The target is a bacterial acylphosphatase: MVRIRTYLSGIVQGVGMRYYVSRLANRFDITGYVKNLPDGRVEIIAEGPENQIRTFLERIKKTPVGSIDNIETEWEPYKNEFTQFEVRF

The starting design is a 91-residue minibinder: MREELELTREMVQAPDFPPQEGKGFMIRVEKFFAEFLTDADRAEIRRAIAELGALLAAGELSDEELRQTIRRDPETLASKVEAGMRRKAAQ

Computed backbone of the complex, before any changes:
């Protein structure tokens, strides 16, 4: 079990990105959230099996919604903080 | 490509999908799948995007009415993209 903090930059807000990421996350054993930040980025906090987290990140790169210019991921100790994956505001 | 298309269908069916992001969503998805669309398909989709933009600007529809309008657009786009994928596979 691992934890990530990921930031998406580019054309990532106002295009359905949070909802796409949420639907994608449901294909995995992943908990956490996705939200828009005031600076125009999208923040993803996710916890789950390392192999599923890595696959999830690779799938995000293939998004048909928006245009990702940069992905920054920080790997953090697992906290078991969440019970589901949700869109936050 | 097919999985990405299927996820776009699923996300707009969510009860809380924000209709205000529908125009931006359609613009980006049309661009992403452009290689599978004929020029006629793209023109038709772009007219639908413009119509959605006008509906959003007018403010006369409820959020649920806007969601229903948006949900029809991904199905039309998906059908056109699938046809294009079949054409390319036959080459």
């Amino acid at each position: 079990m691992v934890r990530i903090r990921t930031y998406l930059s580019g054309i990532v807000q106002g295009v359905g990105m949070r909802y796409y990421v949420s639907r994608l996350a449901n294909r995995f054993d992943i908990t956490g959230y996705v939200k828009n930040l005031p600076d125009g980025r999208v923040e993803i906090i996710a916890e789950g099996p390392e192999n599923q987290i890595r696959t999830f990140l690779e799938r995000i790169k293939k998004t048909p919604v928006g245009s990702i210019d940069n992905i920054e991921t920080e790997w953090e100790p697992y906290k078991n903080e969440f019970t589901q994956f949700e869109v936050r505001f | 490509m097919r999985e990405e298309l299927e996820l776009t269908r699923e996300m707009v069916q969510a009860p809380d999908f924000p209709p205000q992001e529908g125009k931006g969503f359609m613009i980006r998805v049309e661009k992403f799948f452009a290689e599978f669309l004929t020029d006629a398909d793209r023109a038709e989709i772009r007219r639908a995007i413009a119509e959605l933009g006008a509906l959003l600007a007018a403010g006369e529809l409820s959020d649920e009415e806007l969601r229903q309008t948006i949900r029809r657009d991904p199905e039309t786009l998906a059908s056109k993209v699938e046809a294009g994928m079949r054409r390319k596979a036959a080459q």

The site has a helical side, with target Y19, Y20, R23, L24, R27 and R59, and a side made mostly of loops, around target G14–G16 and T63–G66. Binder helix 1 lies mainly against the first and helix 2 against the second, with the connecting loop resting on target Y19.

All structures and binding effects here are computed predictions; none has been measured. Each candidate is compared with the reference, the best design up to that point, and every mutation is in the binder.

## Candidate 1

The variant carrying E10→Y, E21→G and F33→L is predicted to lose a great deal of affinity. In the reference, helix 1's E10 forms salt bridges with target R23 and R27. On helix 2, E21 pairs with target R18 and hydrogen-bonds to the V15 and G16 backbone, while F33 rests on P64. The candidate has no reliable pose. Removing acids from an arginine-rich site is plausibly costly, but the mutations cannot be separated.

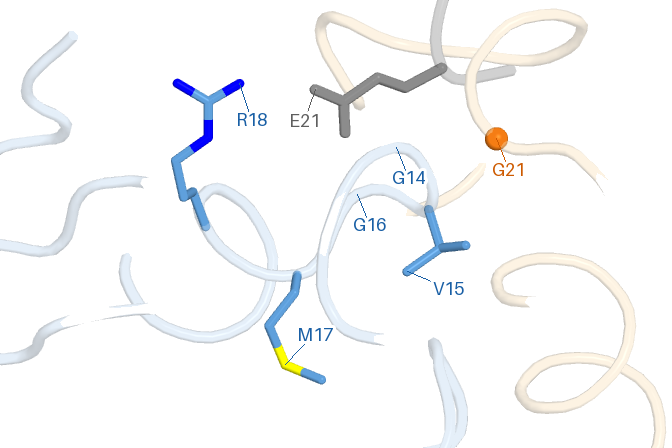
E21→G overlaid on the reference pose near target G14–R18, with the old side chain gray, the new one orange and target residues blue, as in all close-ups. In every panel, a dashed line is a polar contact in that particular model; the description keeps to bonds found in a majority of the models.

## Candidate 2

Computed against the reference, E3→W, D16→Y and R28→Y come out strongly negative for binding. E3, on helix 1, had a salt bridge with target R59, and loop residue D16 only grazed Y19. R28, on helix 2, lay across target I11, V15, V65 and G66. Large aromatic rings replace all these charges at once, and with no dependable complex to inspect, no single substitution can be blamed.

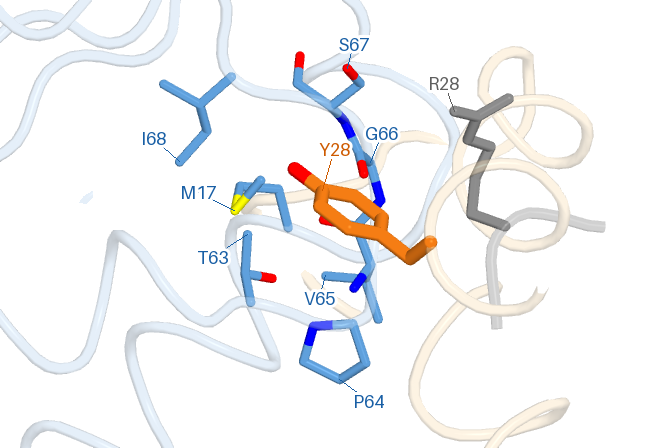
R28→Y overlaid on the reference pose, with target M17 and T63–I68.

## Candidate 3

The predicted effect of L7→I, T8→V and F25→M is a large improvement. On helix 1, I7 keeps the contacts with target Y20, L24 and R27 but leaves R23, and V8 keeps Y20 but leaves P64. On helix 2, M25 reaches target V15 as well as V65. Binder V29 also gains a backbone hydrogen bond with P64.

Valine replaces threonine's hydroxyl with a methyl, and methionine is more flexible than phenylalanine, so a better nonpolar fit is a reasonable inference. The credit belongs to the set, which is carried into the new reference.

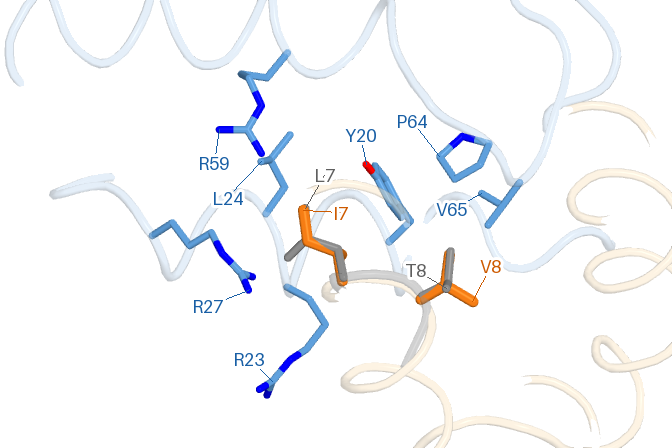
L7→I and T8→V with target Y20, R23, L24, R27, R59, P64 and V65.

## Candidate 4

With I7→D and E21→D, predicted binding drops sharply. I7 sat against target Y20, L24 and R27, and aspartate brings a charge to that largely nonpolar contact. D21 keeps glutamate's charge but is one carbon shorter, so it may struggle to reach target R18 and the G16 backbone. Both ideas remain inferences, since the new contacts cannot be placed with confidence.

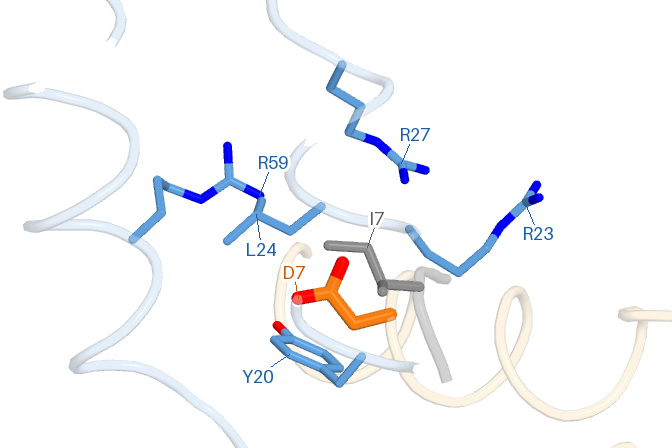
I7→D overlaid on the reference pose, with target Y20, R23, L24, R27 and R59.

## Candidate 5

For V8→L, M11→F and D16→W, the computed call is much worse. V8 touched target Y20, D16 touched Y19, and M11, on helix 1, fitted among G16, Y19, Y20 and V65. Every replacement is bulkier, so crowding is a possible cause, although no trustworthy pose emerges to show it.

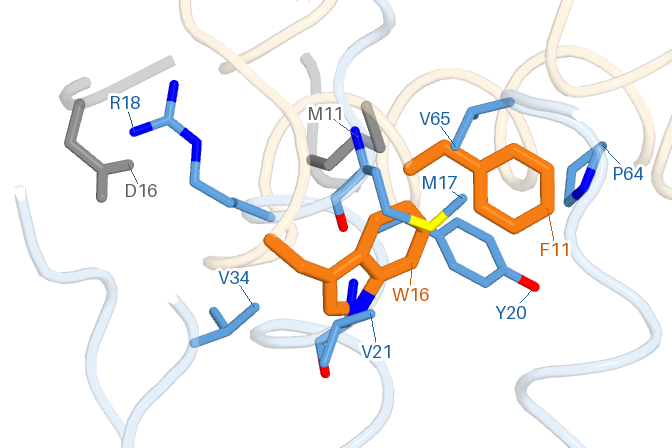
M11→F and D16→W overlaid on the reference pose, near target M17, R18, Y20, P64 and V65.

## Candidate 6

In the modelled complex, M11→N is a strongly affinity-reducing change. Methionine's long, flexible side chain reached target G16, Y19, Y20 and V65, whereas asparagine is short and polar. This mutation alone leaves the binding arrangement uncertain, suggesting that the fit of M11 against the tyrosines helps anchor the binder.

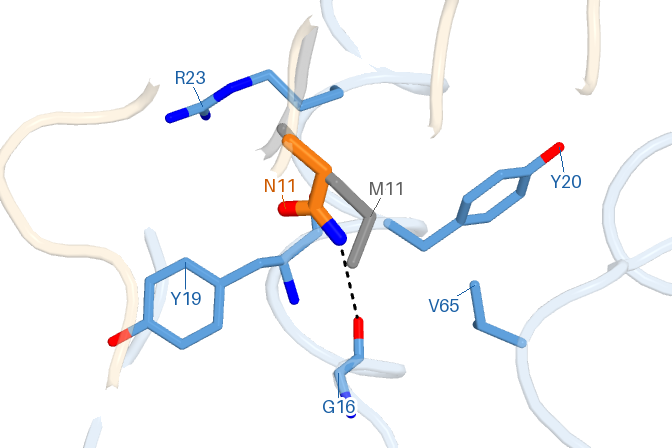
M11→N with target G16, Y19, Y20, R23 and V65.

## Candidate 7

E21→G, computed alone against the reference, is negative for binding. Glutamate contacted target G14 and G16, accepted a hydrogen bond from the G16 backbone and paired with R18. Glycine only brushes G14 and V15. New contacts elsewhere, from binder E10 to target R23 and from binder A14 and D16 to Y19, do not compensate.

In acylphosphatases, this glycine-rich loop and its arginine cradle the substrate's phosphate. That chemistry suits a carboxylate, which probably explains the value of E21.

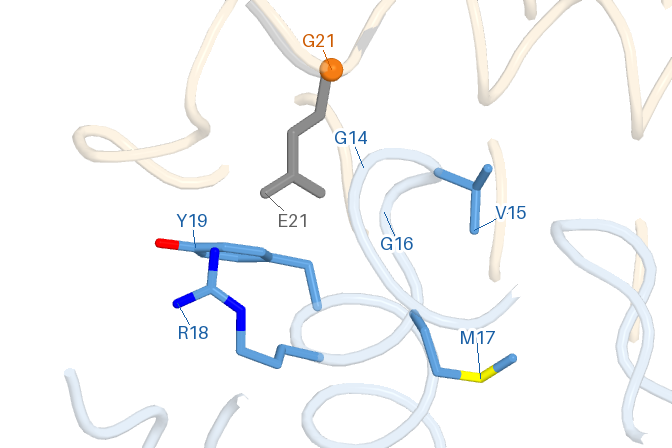
E21→G beside target G14–Y19.

## Candidate 8

Judged against the reference, D16→A, E21→Q and R28→N bring a predicted reduction in binding. Q21 retains the hydrogen bond to target G16 but, being neutral, loses the R18 salt bridge. A16 nearly lets go of Y19, and N28 keeps V65 and G66 but loses V15. Binder E4, M11 and M25 also shed contacts. The result fits a need for charge at position 21, though the other mutations may contribute.

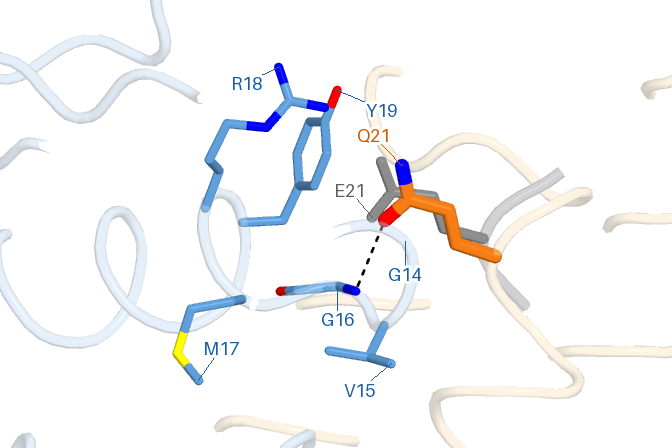
E21→Q beside target G14–Y19.

## Candidate 9

With M25→F and F32→I, both on helix 2, modelled binding falls steeply. M25 touched target V15 and V65, while the F32 ring covered K62, T63 and P64. No convincing complex is predicted. The starting design docked with F25, which casts some suspicion on losing the broad ring at 32, but neither mutation is tested alone.

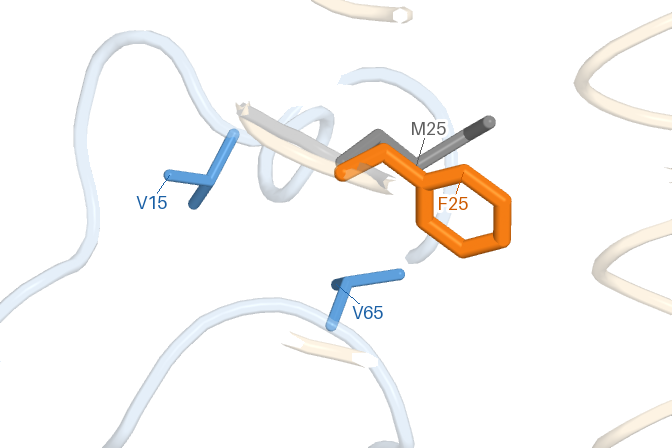
M25→F with target V15 and V65.

## Candidate 10

The predicted verdict on R28→P is far worse. Arginine stretched over target V15, V65 and G66, and the proline variant has no well-defined pose. Proline lacks both that reach and the backbone NH needed for helical hydrogen bonding, so it probably distorts helix 2 as well.

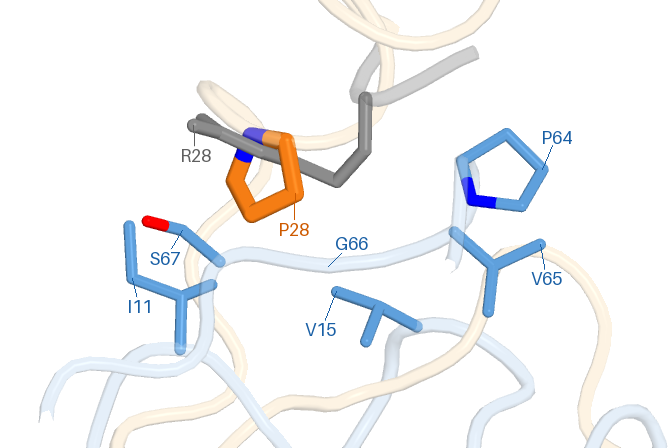
R28→P overlaid on the reference pose, with target I11, V15 and P64–S67.

## Candidate 11

The variant with E4→T and V29→L is predicted to be roughly affinity-neutral. On helix 1, T4 keeps target P64 but gives up the R59 salt bridge and the K62 contact. On helix 2, L29 touches P64 and V65, without the backbone hydrogen bond that V29 made.

Elsewhere, binder E3 and E6 pair with target R27 and A14 meets Y19, while V8, M25 and F32 lose contacts. Gains and losses may cancel, and the reference is unchanged.

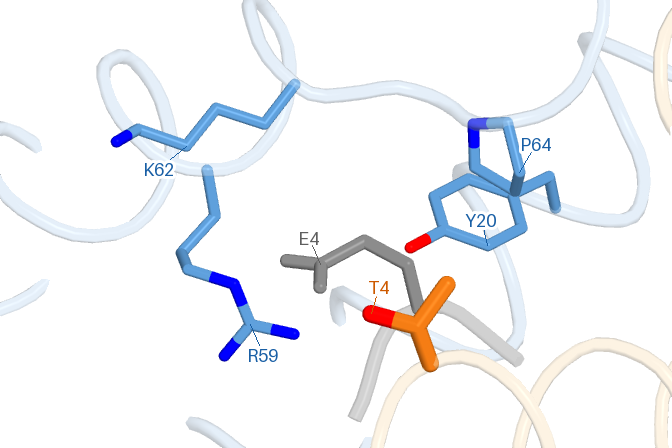
E4→T with target Y20, R59, K62 and P64.

## Candidate 12

Computed binding for E4→V, M11→L and M25→L is strongly negative relative to the reference. Valine cannot make E4's salt bridge with target R59. Leucine is nonpolar like methionine, but its branched shape may fit poorly where M11 met Y19 and Y20, or where M25 met V15 and V65. The pose is too uncertain to decide among these explanations.

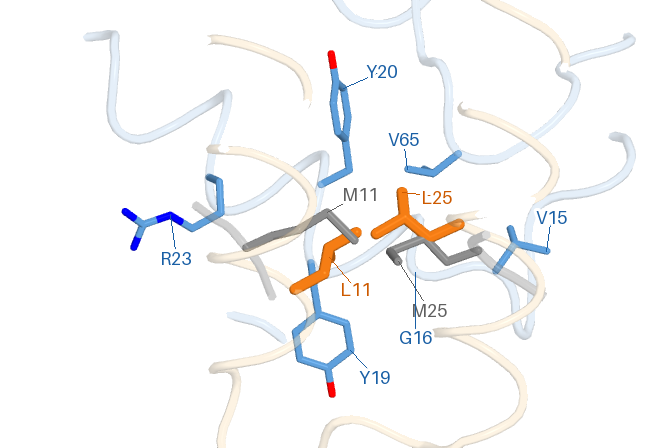
M11→L and M25→L overlaid on the reference pose, with target V15, G16, Y19, Y20, R23 and V65.

## Candidate 13

The expected effect of F17→S and G24→N is a large reduction in binding. F17, in the binder's loop, lay against target Y19, and serine has no ring to offer it. G24, on helix 2, just skimmed target G14 and V15, where an added side chain might not have room. Either could account for the lack of a credible complex.

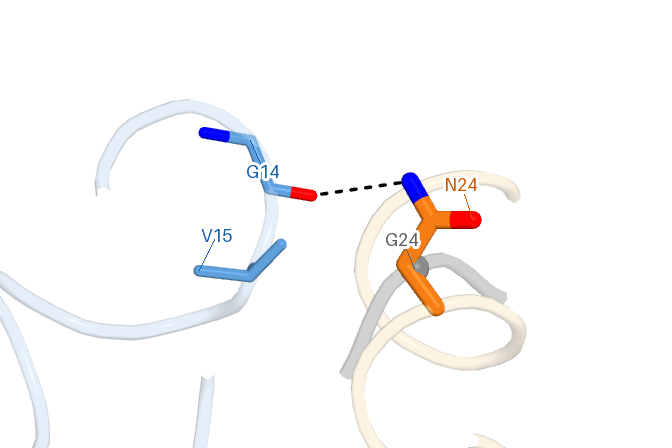
G24→N with target G14 and V15.

## Candidate 14

With V29→L alone, predicted binding goes up. Leucine again trades the backbone hydrogen bond with target P64 for contact with both P64 and V65. Its longer side chain plausibly covers this nonpolar patch better, even though binder M11 loses target G16 and M25 loses V15.

Comparison with candidate 11 suggests that E4→T cancelled this benefit there. The V29→L variant becomes the reference.

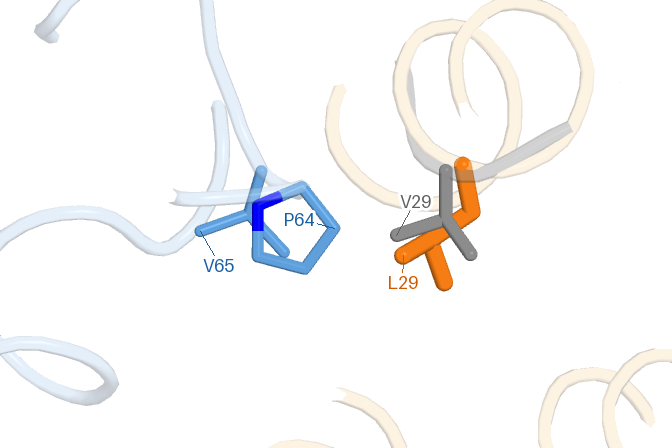
V29→L with target P64 and V65.

## Candidate 15

For R28→H, the computed call is no real difference. Histidine keeps target V65 and G66 but loses I11 and V15. Binder A14 gains contact with Y19 and D16 gains hydrogen bonds to it, while E4 loses its R59 salt bridge. Arginine itself thus seems dispensable at 28, where its contacts were packing rather than charge pairing. The reference stays.

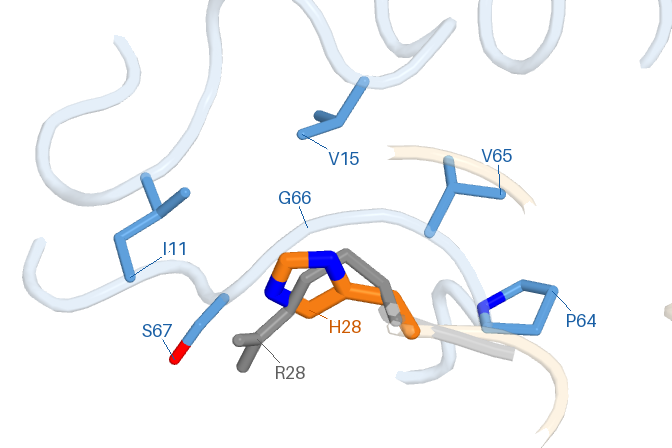
R28→H with target I11, V15 and P64–S67.

## Candidate 16

The variant with I7→D and P74→F is predicted to have reduced affinity. D7 touches and hydrogen-bonds to target Y20 and forms salt bridges with R27 and R59, but abandons isoleucine's contacts with R23 and L24. Binder E4 loses its pairing with R59, and D16 and F17 leave Y19. Position 74, on helix 4, has no lasting target contact before or after.

Both candidates containing D7 fare worse, suggesting that new salt bridges do not repay the lost nonpolar fit.

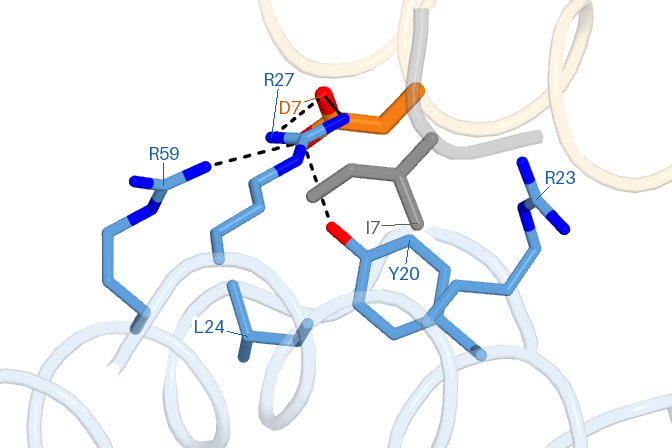
I7→D with target Y20, R23, L24, R27 and R59.

## Candidate 17

Computed against the reference, R28→F and P74→F are positive for binding. F28 keeps arginine's contacts with target I11, V15, V65 and G66 and adds S67. Binder E10, M11 and A14 gain contacts with target R23, G16 and Y19, respectively, while E4 loses its R59 salt bridge.

A flat nonpolar ring plausibly suits this patch, and F74 again makes no steady contact. Still, the mutations are not separated, and an indirect effect of F74 remains possible. Both are carried forward.

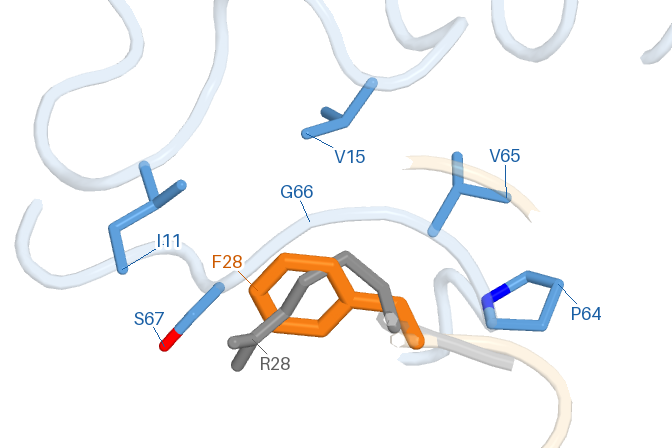
R28→F with target I11, V15 and P64–S67.

## The final design

Candidate 17 is the best overall, with a confidently modelled interface and far better predicted binding than the start. It carries L7→I, T8→V, F25→M, R28→F, V29→L and P74→F.

Its sequence is: MREELEIVREMVQAPDFPPQEGKGMMIFLEKFFAEFLTDADRAEIRRAIAELGALLAAGELSDEELRQTIRRDFETLASKVEAGMRRKAAQ

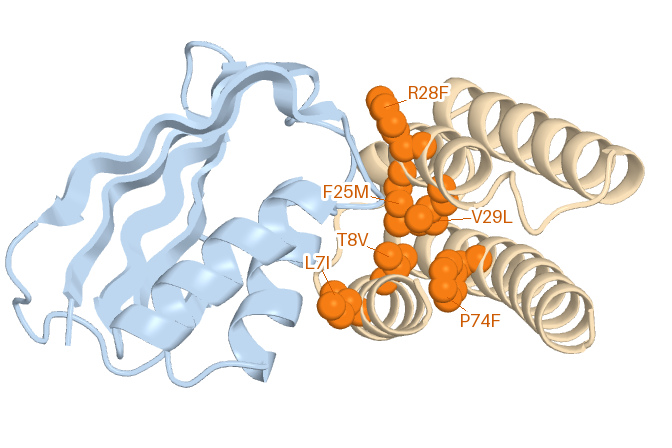
The final complex, with the target pale blue, the binder pale orange and side chains that differ from the start as orange spheres.

## What this target wants

On helix 1, the predictions favor nonpolar side chains against target Y19, Y20 and L24: isoleucine at 7, valine at 8 and especially methionine at 11. Binder E3 and E10 sit alongside, pairing with target arginines, while loop residues D16, F17 and P18 cover Y19. E4's salt bridge with R59 appears expendable, although no candidate replacing E4 improves.

On helix 2, they favor glutamate at 21, reaching both target R18 and the V15–G16 backbone. Beyond it, they favor broad nonpolar cover of target I11, V15 and T63–S67 by F28, L29 and F32, with L29 having the clearest individual support.

The predictions argue against a short polar residue at 11, removing the acid at 21, proline at 28 and, less directly, aspartate at 7. Changing F17, G24 or F32, or adding bulk at 8, 11 and 16, also looks risky, though that evidence comes only from combined mutations.